Substitutions in a minibinder against a DUF6968 domain-containing protein

The target is a DUF6968 domain-containing protein from unclassified Hyphomicrobiales.

Target sequence: MTQDTFDAICEWEFIERSGKTVTVRMGRPIFDPKTEGWGCESEIVGLAQGTKYRARGTDPFQAVIMAMERFRVIFEQEEGSYTSPPGGSSPYFVFPRYIPTVYGTDVHERITKLVEREIQKVEDEWTRRWEESQRKRNK

Starting binder sequence: MKKEELIEAVERQLERLKEYIEEVFALGGSPALERVDRLYKRAKSTFEEGKKNNISYNEAHVVSDNIFYLMNQLDEIVESS

The two are predicted to dock like this:
Amino acid sequence: MTQDTFDAICEWEFIERSGKTVTVRMGRPIFDPKTEGWGCESEIVGLAQGTKYRARGTDPFQAVIMAMERFRVIFEQEEGSYTSPPGGSSPYFVFPRYIPTVYGTDVHERITKLVEREIQKVEDEWTRRWEESQRKRNK
Amino acid sequence: MKKEELIEAVERQLERLKEYIEEVFALGGSPALERVDRLYKRAKSTFEEGKKNNISYNEAHVVSDNIFYLMNQLDEIVESS
């Protein structure tokens, strides 16, 4: 039996429209003294040859976040091709979007606040509907 | 890690990023590569100004985050070529 060359800390299977399986595996982040940063190796099995990737970060959490961002981009390029196993959702719900700081921490904060405000609008609408339902029930 | 050690590491990371950008330019330009180059210059400028103004540990850490983000973008450019 041939074993992979790295130990995955996370692994998940996605189902291609044809019924074939695509497996995403993410390795433990490892410090690289040459770059003085962290590398997170990963593998996507079932897409194409040469399916190994490495993401970089200042710390191990950033390396993991960047690996997941890479998965999101790859699966967006494959748009409409994959679903999670039965009862699951598309990969977009598994791999959240990274909000970068390269344009400034003020831009990062502004975008984060915008997302929070939009979520709050949805939550307020759900509360309004629940309250309306309770009024009708109590009448 | 001390702030001074992080500052020194960021200086080395910036130089490595510059060298990587130059290597990728040698393979051919692209709009994505030009964007990475502009963001590198911005990160370098931010770091140099930060050092003049008693840059905090967290501010230096953000510069490092930006450097590695740009290295990831270069990796994607190289892998796509």

All structures and binding outcomes here are computed predictions, not measurements.

The first trial puts tryptophan in place of the binder's Glu79, and the modeled complex suggests no change in binding. This helix 3 position trades a salt bridge with target Arg70 for packing against target Tyr53, and the two may be of similar value. The starting design remains the incumbent.

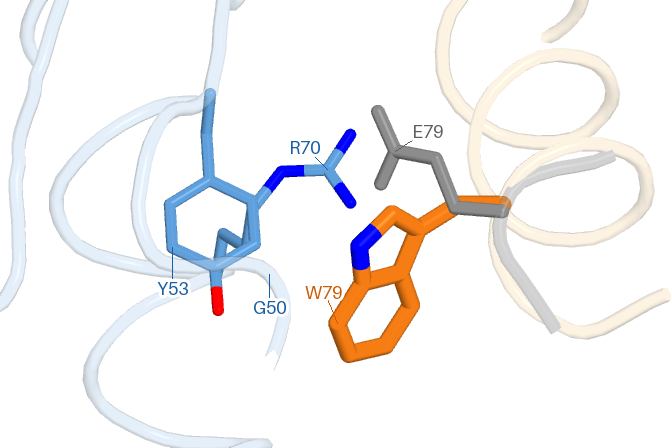
Tryptophan in place of Glu79 near target Tyr53 and Arg70, with the old side chain gray, the new one orange and target residues blue. Dashes in these pictures mark polar contacts in a single prediction; a bond that most other predictions lack is treated as absent in the text.

Lysine in place of Arg42, together with aspartate in place of Glu76, leaves predicted affinity as it is. Both substitutions conserve charge. On helix 2, Lys42 lies against target Tyr103 as the arginine did, while on helix 3, Asp76 forms a salt bridge with target Arg70, which the glutamate only rested against. Neither is kept.

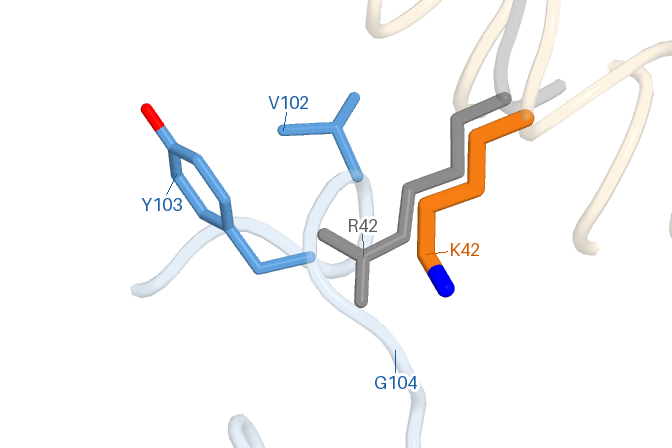
Lysine in place of Arg42, with target Val102, Tyr103 and Gly104.

The variant with tyrosine in place of His61 and glutamine in place of Asp65 is predicted to bind better and becomes the incumbent. Both positions lie on helix 3. Tyr61 retains the histidine's contact with target Thr58 and also reaches target Asp59, with packing and a hydrogen bond. Asp65 hydrogen-bonded to Thr58 but held its negative charge close to Asp59, whereas neutral Gln65 sits against Thr58 and target Gln62 and makes a backbone hydrogen bond with the latter. Relief of repulsion and fuller coverage of this target loop are both plausible causes, and the trial does not separate them.

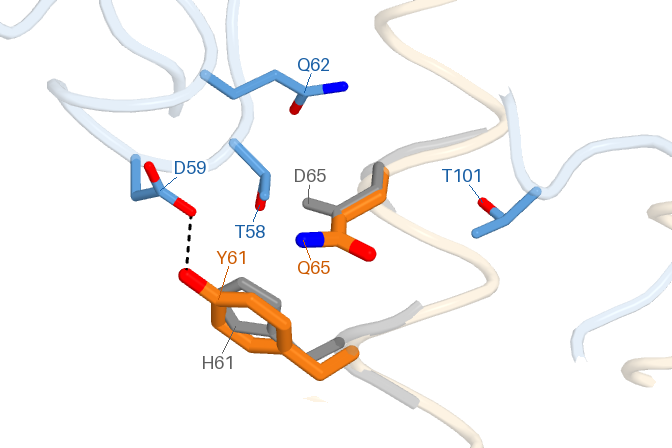
Tyrosine in place of His61 and glutamine in place of Asp65, with target Thr58, Asp59, Gln62 and Thr101.

Given lysine in place of Leu39 and aspartate in place of Gln65, the binder is predicted to bind worse than the incumbent. Lys39, on helix 2, preserves the leucine's contacts with target Val102 and Tyr103 and adds a hydrogen bond to Tyr103, but the binder's Arg42 loses its hold on that tyrosine. Asp65 regains its hydrogen bonds to target Thr58, along with the like charge beside Asp59. Renewed repulsion or a charge on a nonpolar patch could each be responsible, and both substitutions are dropped.

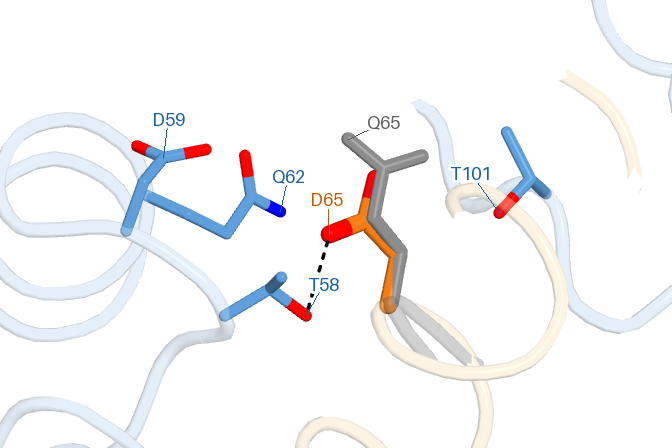
Aspartate in place of Gln65, with target Thr58, Asp59, Gln62 and Thr101.

With glutamine in place of Glu34, computed affinity is neither raised nor lowered. Neither side chain at this helix 2 position makes lasting contact with the target, which may be why removing the charge matters little. The incumbent stands.

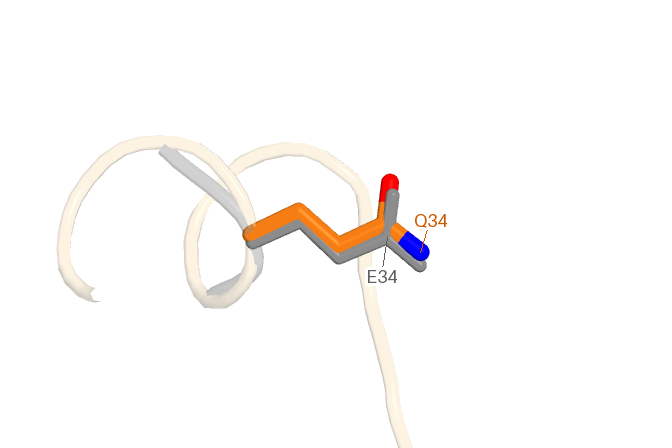
Glutamine in place of Glu34, with no target residue near enough to draw.

The model suggests that methionine in place of Glu79 does not change binding, and it is not adopted. Like tryptophan, methionine settles against target Tyr53 and gives up the salt bridge with Arg70. The binder's Glu76 also loses Arg70, so charge pairing there appears dispensable, at least when other packing replaces it.

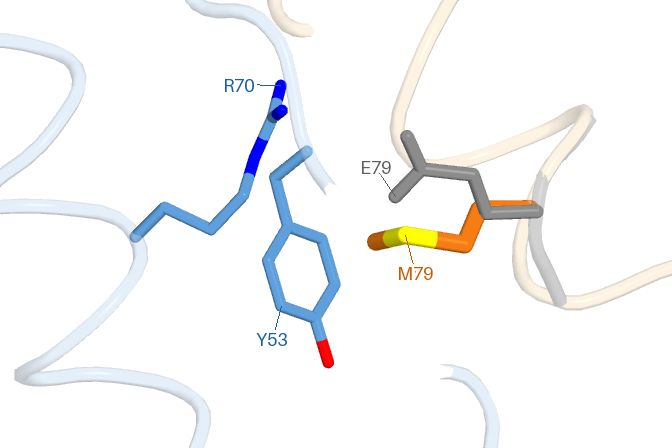
Methionine in place of Glu79, with target Tyr53 and Arg70.

Lysine in place of Arg42, now tried alone, leaves predicted affinity where it was. In the incumbent, the arginine both lies against target Tyr103 and hydrogen-bonds to its backbone. Lysine keeps only the packing, which suggests that this hydrogen bond contributes little. Arg42 stays.

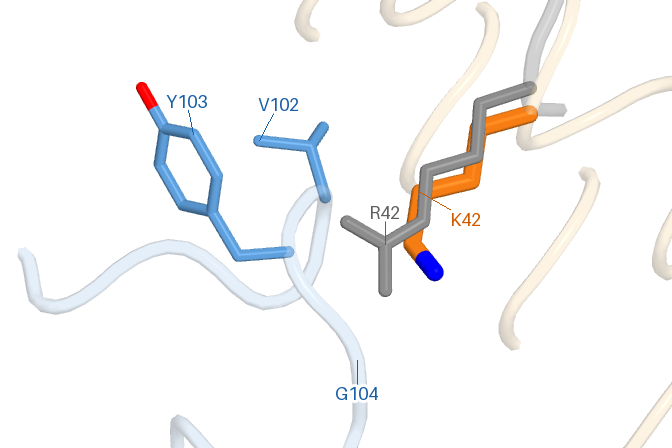
Lysine in place of Arg42, beside target Val102, Tyr103 and Gly104.

The variant with leucine in place of Arg35 shows no predicted gain or loss and is set aside. Either side chain only grazes target Tyr103 from helix 2, probably too lightly for a nonpolar replacement to help.

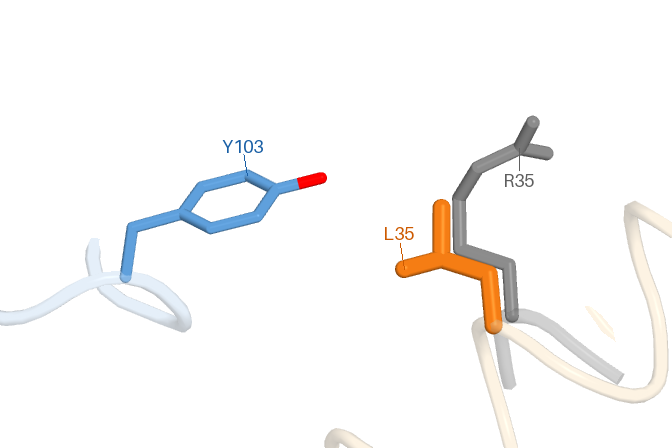
Leucine in place of Arg35, with target Tyr103.

If the binder carries glutamate in place of Asn72, it is predicted to bind worse. Asn72, on helix 3, hydrogen-bonds to the backbone of target Arg56 and nestles against Arg56 and Met66. The longer glutamate keeps that bond and the Met66 contact, but its packing shifts from Arg56 to target Tyr53 and Ala55, with a new hydrogen bond to Tyr53. The binder's Glu76 also parts from target Arg70, although the same loss was tolerated with Met79. The contacts do not clearly explain the result, but partly burying a charge beside Met66 may be costly. Asn72 is retained.

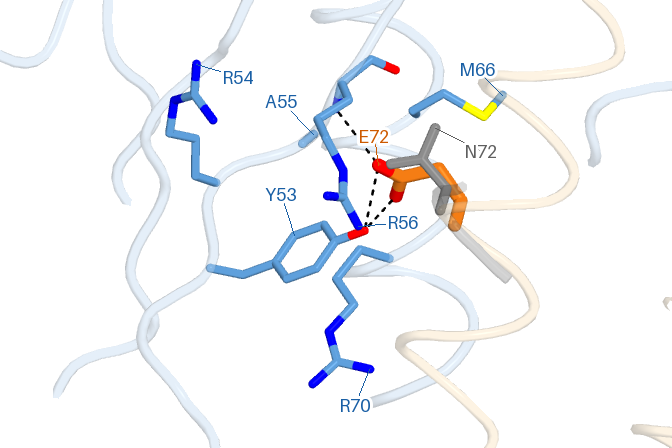
Glutamate in place of Asn72, with target Tyr53, Ala55, Arg56, Met66 and Arg70.

With isoleucine in place of Arg16, computed affinity is raised, and this variant becomes the incumbent. From helix 1, the arginine made a salt bridge with target Glu36, a hydrogen bond to the backbone of Lys34 and a packing contact with Thr35. Isoleucine keeps only the last of these, while the binder's Gln13 gains a hydrogen bond to the Thr35 backbone and Glu79 picks up target Tyr53. A compact, branched side chain may suit this loop better than a long, flexible one whose polar contacts must compete with water.

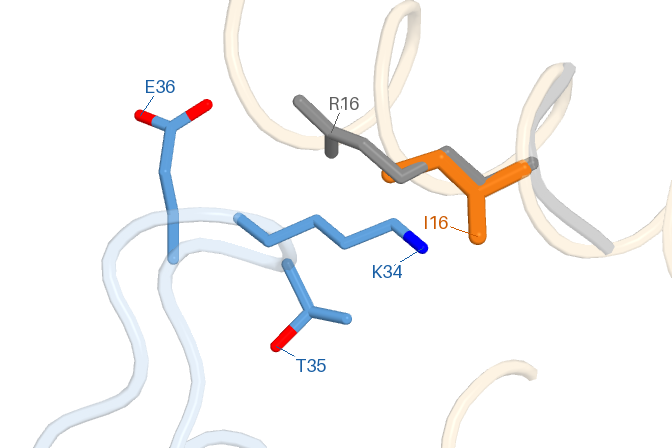
Isoleucine in place of Arg16, with target Lys34, Thr35 and Glu36.

The modeled complex suggests that serine in place of Phe68, combined with methionine in place of Glu79, loosens binding. The phenylalanine ring extends from helix 3 across target Thr35, Gly37, Arg56, Gly57 and Thr58, where the glycines leave room for a broad side chain. Serine touches Gly57 and hydrogen-bonds to Thr58 but leaves the rest uncovered, and the binder's Gln13 and Ile16 both lose Thr35. Met79 keeps target Tyr53 and loses Arg70. Because Met79 alone was neutral on the previous incumbent, the missing ring is the likelier cause. Neither substitution is kept.

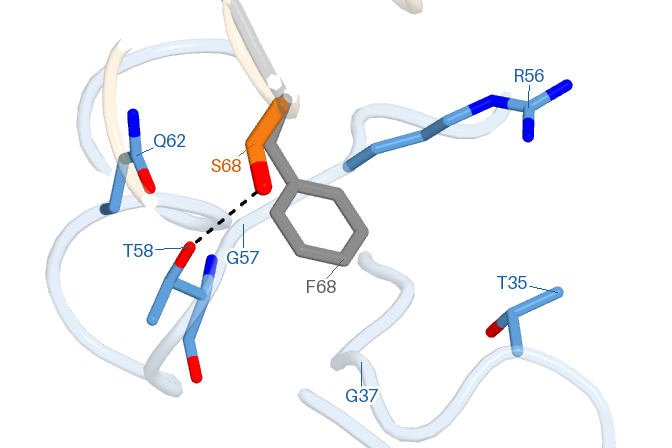
Serine in place of Phe68, with target Thr35, Gly37, Arg56, Gly57 and Thr58.

Lysine in place of Arg35 leaves predicted affinity unchanged and is not carried forward. It merely brushes target Tyr103, as arginine and leucine do, consistent with a tolerant position at the rim of the interface.

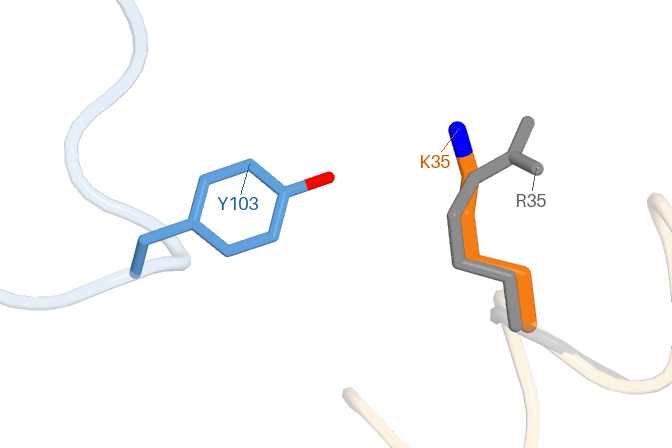
Lysine in place of Arg35, with target Tyr103.

The variant with aspartate in place of Gly29 brings no computed gain or loss. This binder loop position has no persistent contact with the target before or after, so the added charge presumably faces solvent. The incumbent keeps its glycine.

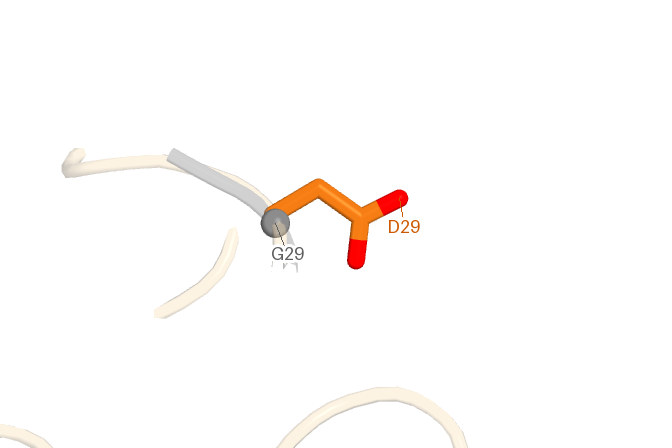
Aspartate in place of Gly29, with no target residue in range.

Given glutamate in place of Gln13 and methionine in place of Leu39, the binder is expected to bind worse, and the pair is dropped. On helix 1, Glu13 forfeits the glutamine's hydrogen bond to the backbone of target Thr35 and brings a negative charge close to target Glu36. Met39 meets target Val102 and Tyr103 just as leucine does. The contacts point toward Glu13, although neither substitution is tested alone.

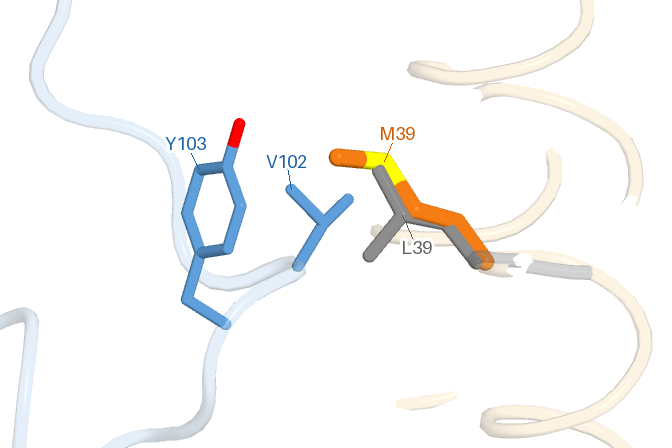
Methionine in place of Leu39, with target Val102 and Tyr103.

With valine in place of Ile67, modeled affinity is neither higher nor lower. Although this position lies on helix 3, neither residue engages the target consistently. The binder's Glu79 loses target Tyr53 at no evident cost, and the incumbent stands.

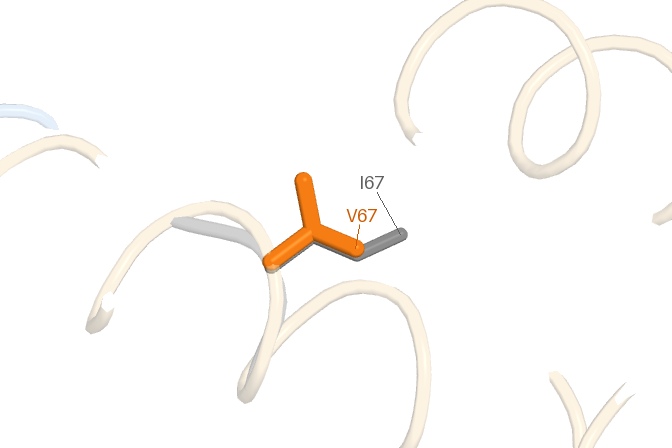
Valine in place of Ile67, with no target residue close enough to show.

The model suggests that isoleucine in place of Ala9, together with histidine in place of Tyr61, does not change binding. On helix 1, Ile9 rests against target Glu36, which alanine scarcely reached, while Ile16 loses target Thr35. His61 keeps the hydrogen bond to target Asp59 but not the tyrosine's packing with Thr58 and Asp59. Either these effects offset each other, or tyrosine is not essential once Gln65 is present. Neither substitution is adopted.

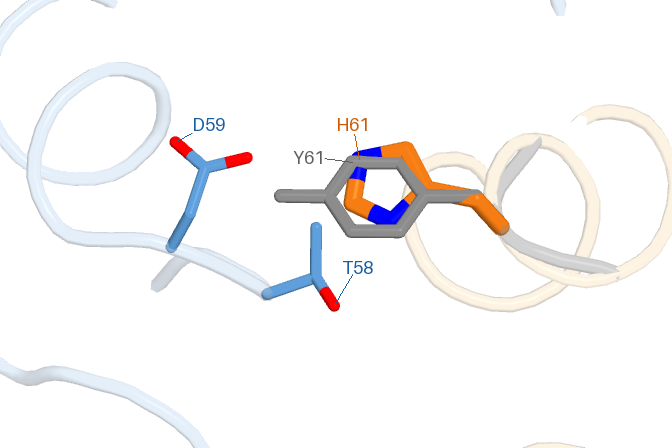
Histidine in place of Tyr61, with target Thr58 and Asp59.

Aspartate in place of Glu22 leaves predicted affinity as it is and is not kept. The substitution shortens an acidic side chain on helix 1, and neither form has a stable contact with the target.

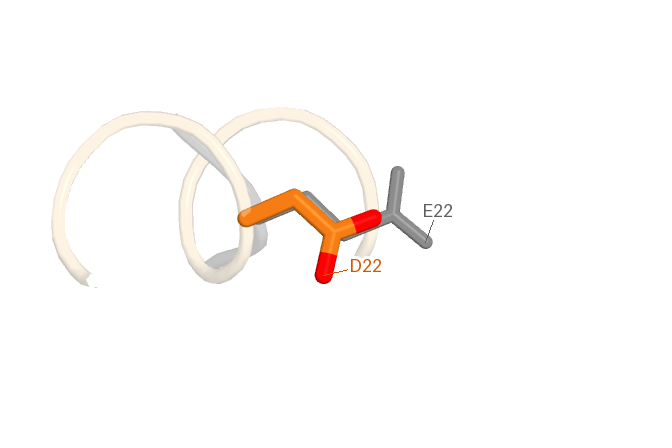
Aspartate in place of Glu22, with no target residue nearby to draw.

The best design overall carries isoleucine in place of Arg16, tyrosine in place of His61 and glutamine in place of Asp65. It is predicted to bind far better than the starting design, and its interface is modeled with confidence.

Final binder sequence: MKKEELIEAVERQLEILKEYIEEVFALGGSPALERVDRLYKRAKSTFEEGKKNNISYNEAYVVSQNIFYLMNQLDEIVESS

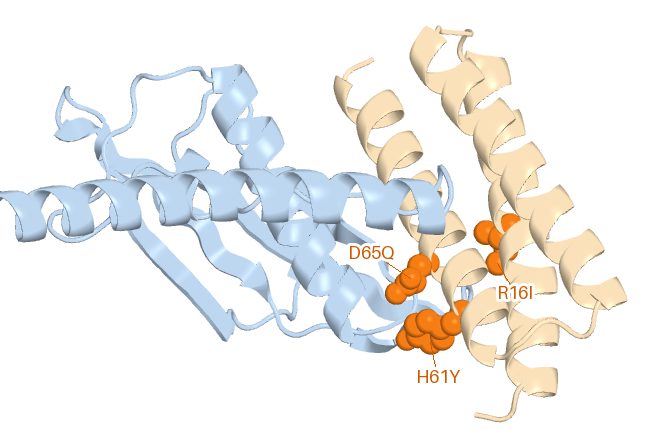
The final complex, with the target pale blue, the binder pale orange and the side chains that differ from the start as orange spheres.

The predictions favor an interface built on the binder's helix 3, with a broad aromatic side chain at 68 over target Gly37 and Gly57, and a neutral amide at 72 against the Arg56 backbone. They favor glutamine at 65 and a hydrogen-bonding ring at 61 beside target Thr58 and Asp59. On helix 1 they favor isoleucine at 16 and glutamine at 13, both meeting target Thr35.

In the final model, the binder's Leu39, Asn66, Tyr69 and Leu70 gather around target Val102, while Arg12 and Asp75 pair with target Glu36 and Arg56, though none of these is varied alone. Binder positions 35, 42 and 79 tolerate the alternatives tried, and the substitutions away from the interface bring no predicted gain. The features to avoid, going by the variants predicted to bind worse, are glutamate at 72 and probably also a small residue at 68 and acidic side chains at 13 or 65, where they approach the target's own Glu36 and Asp59.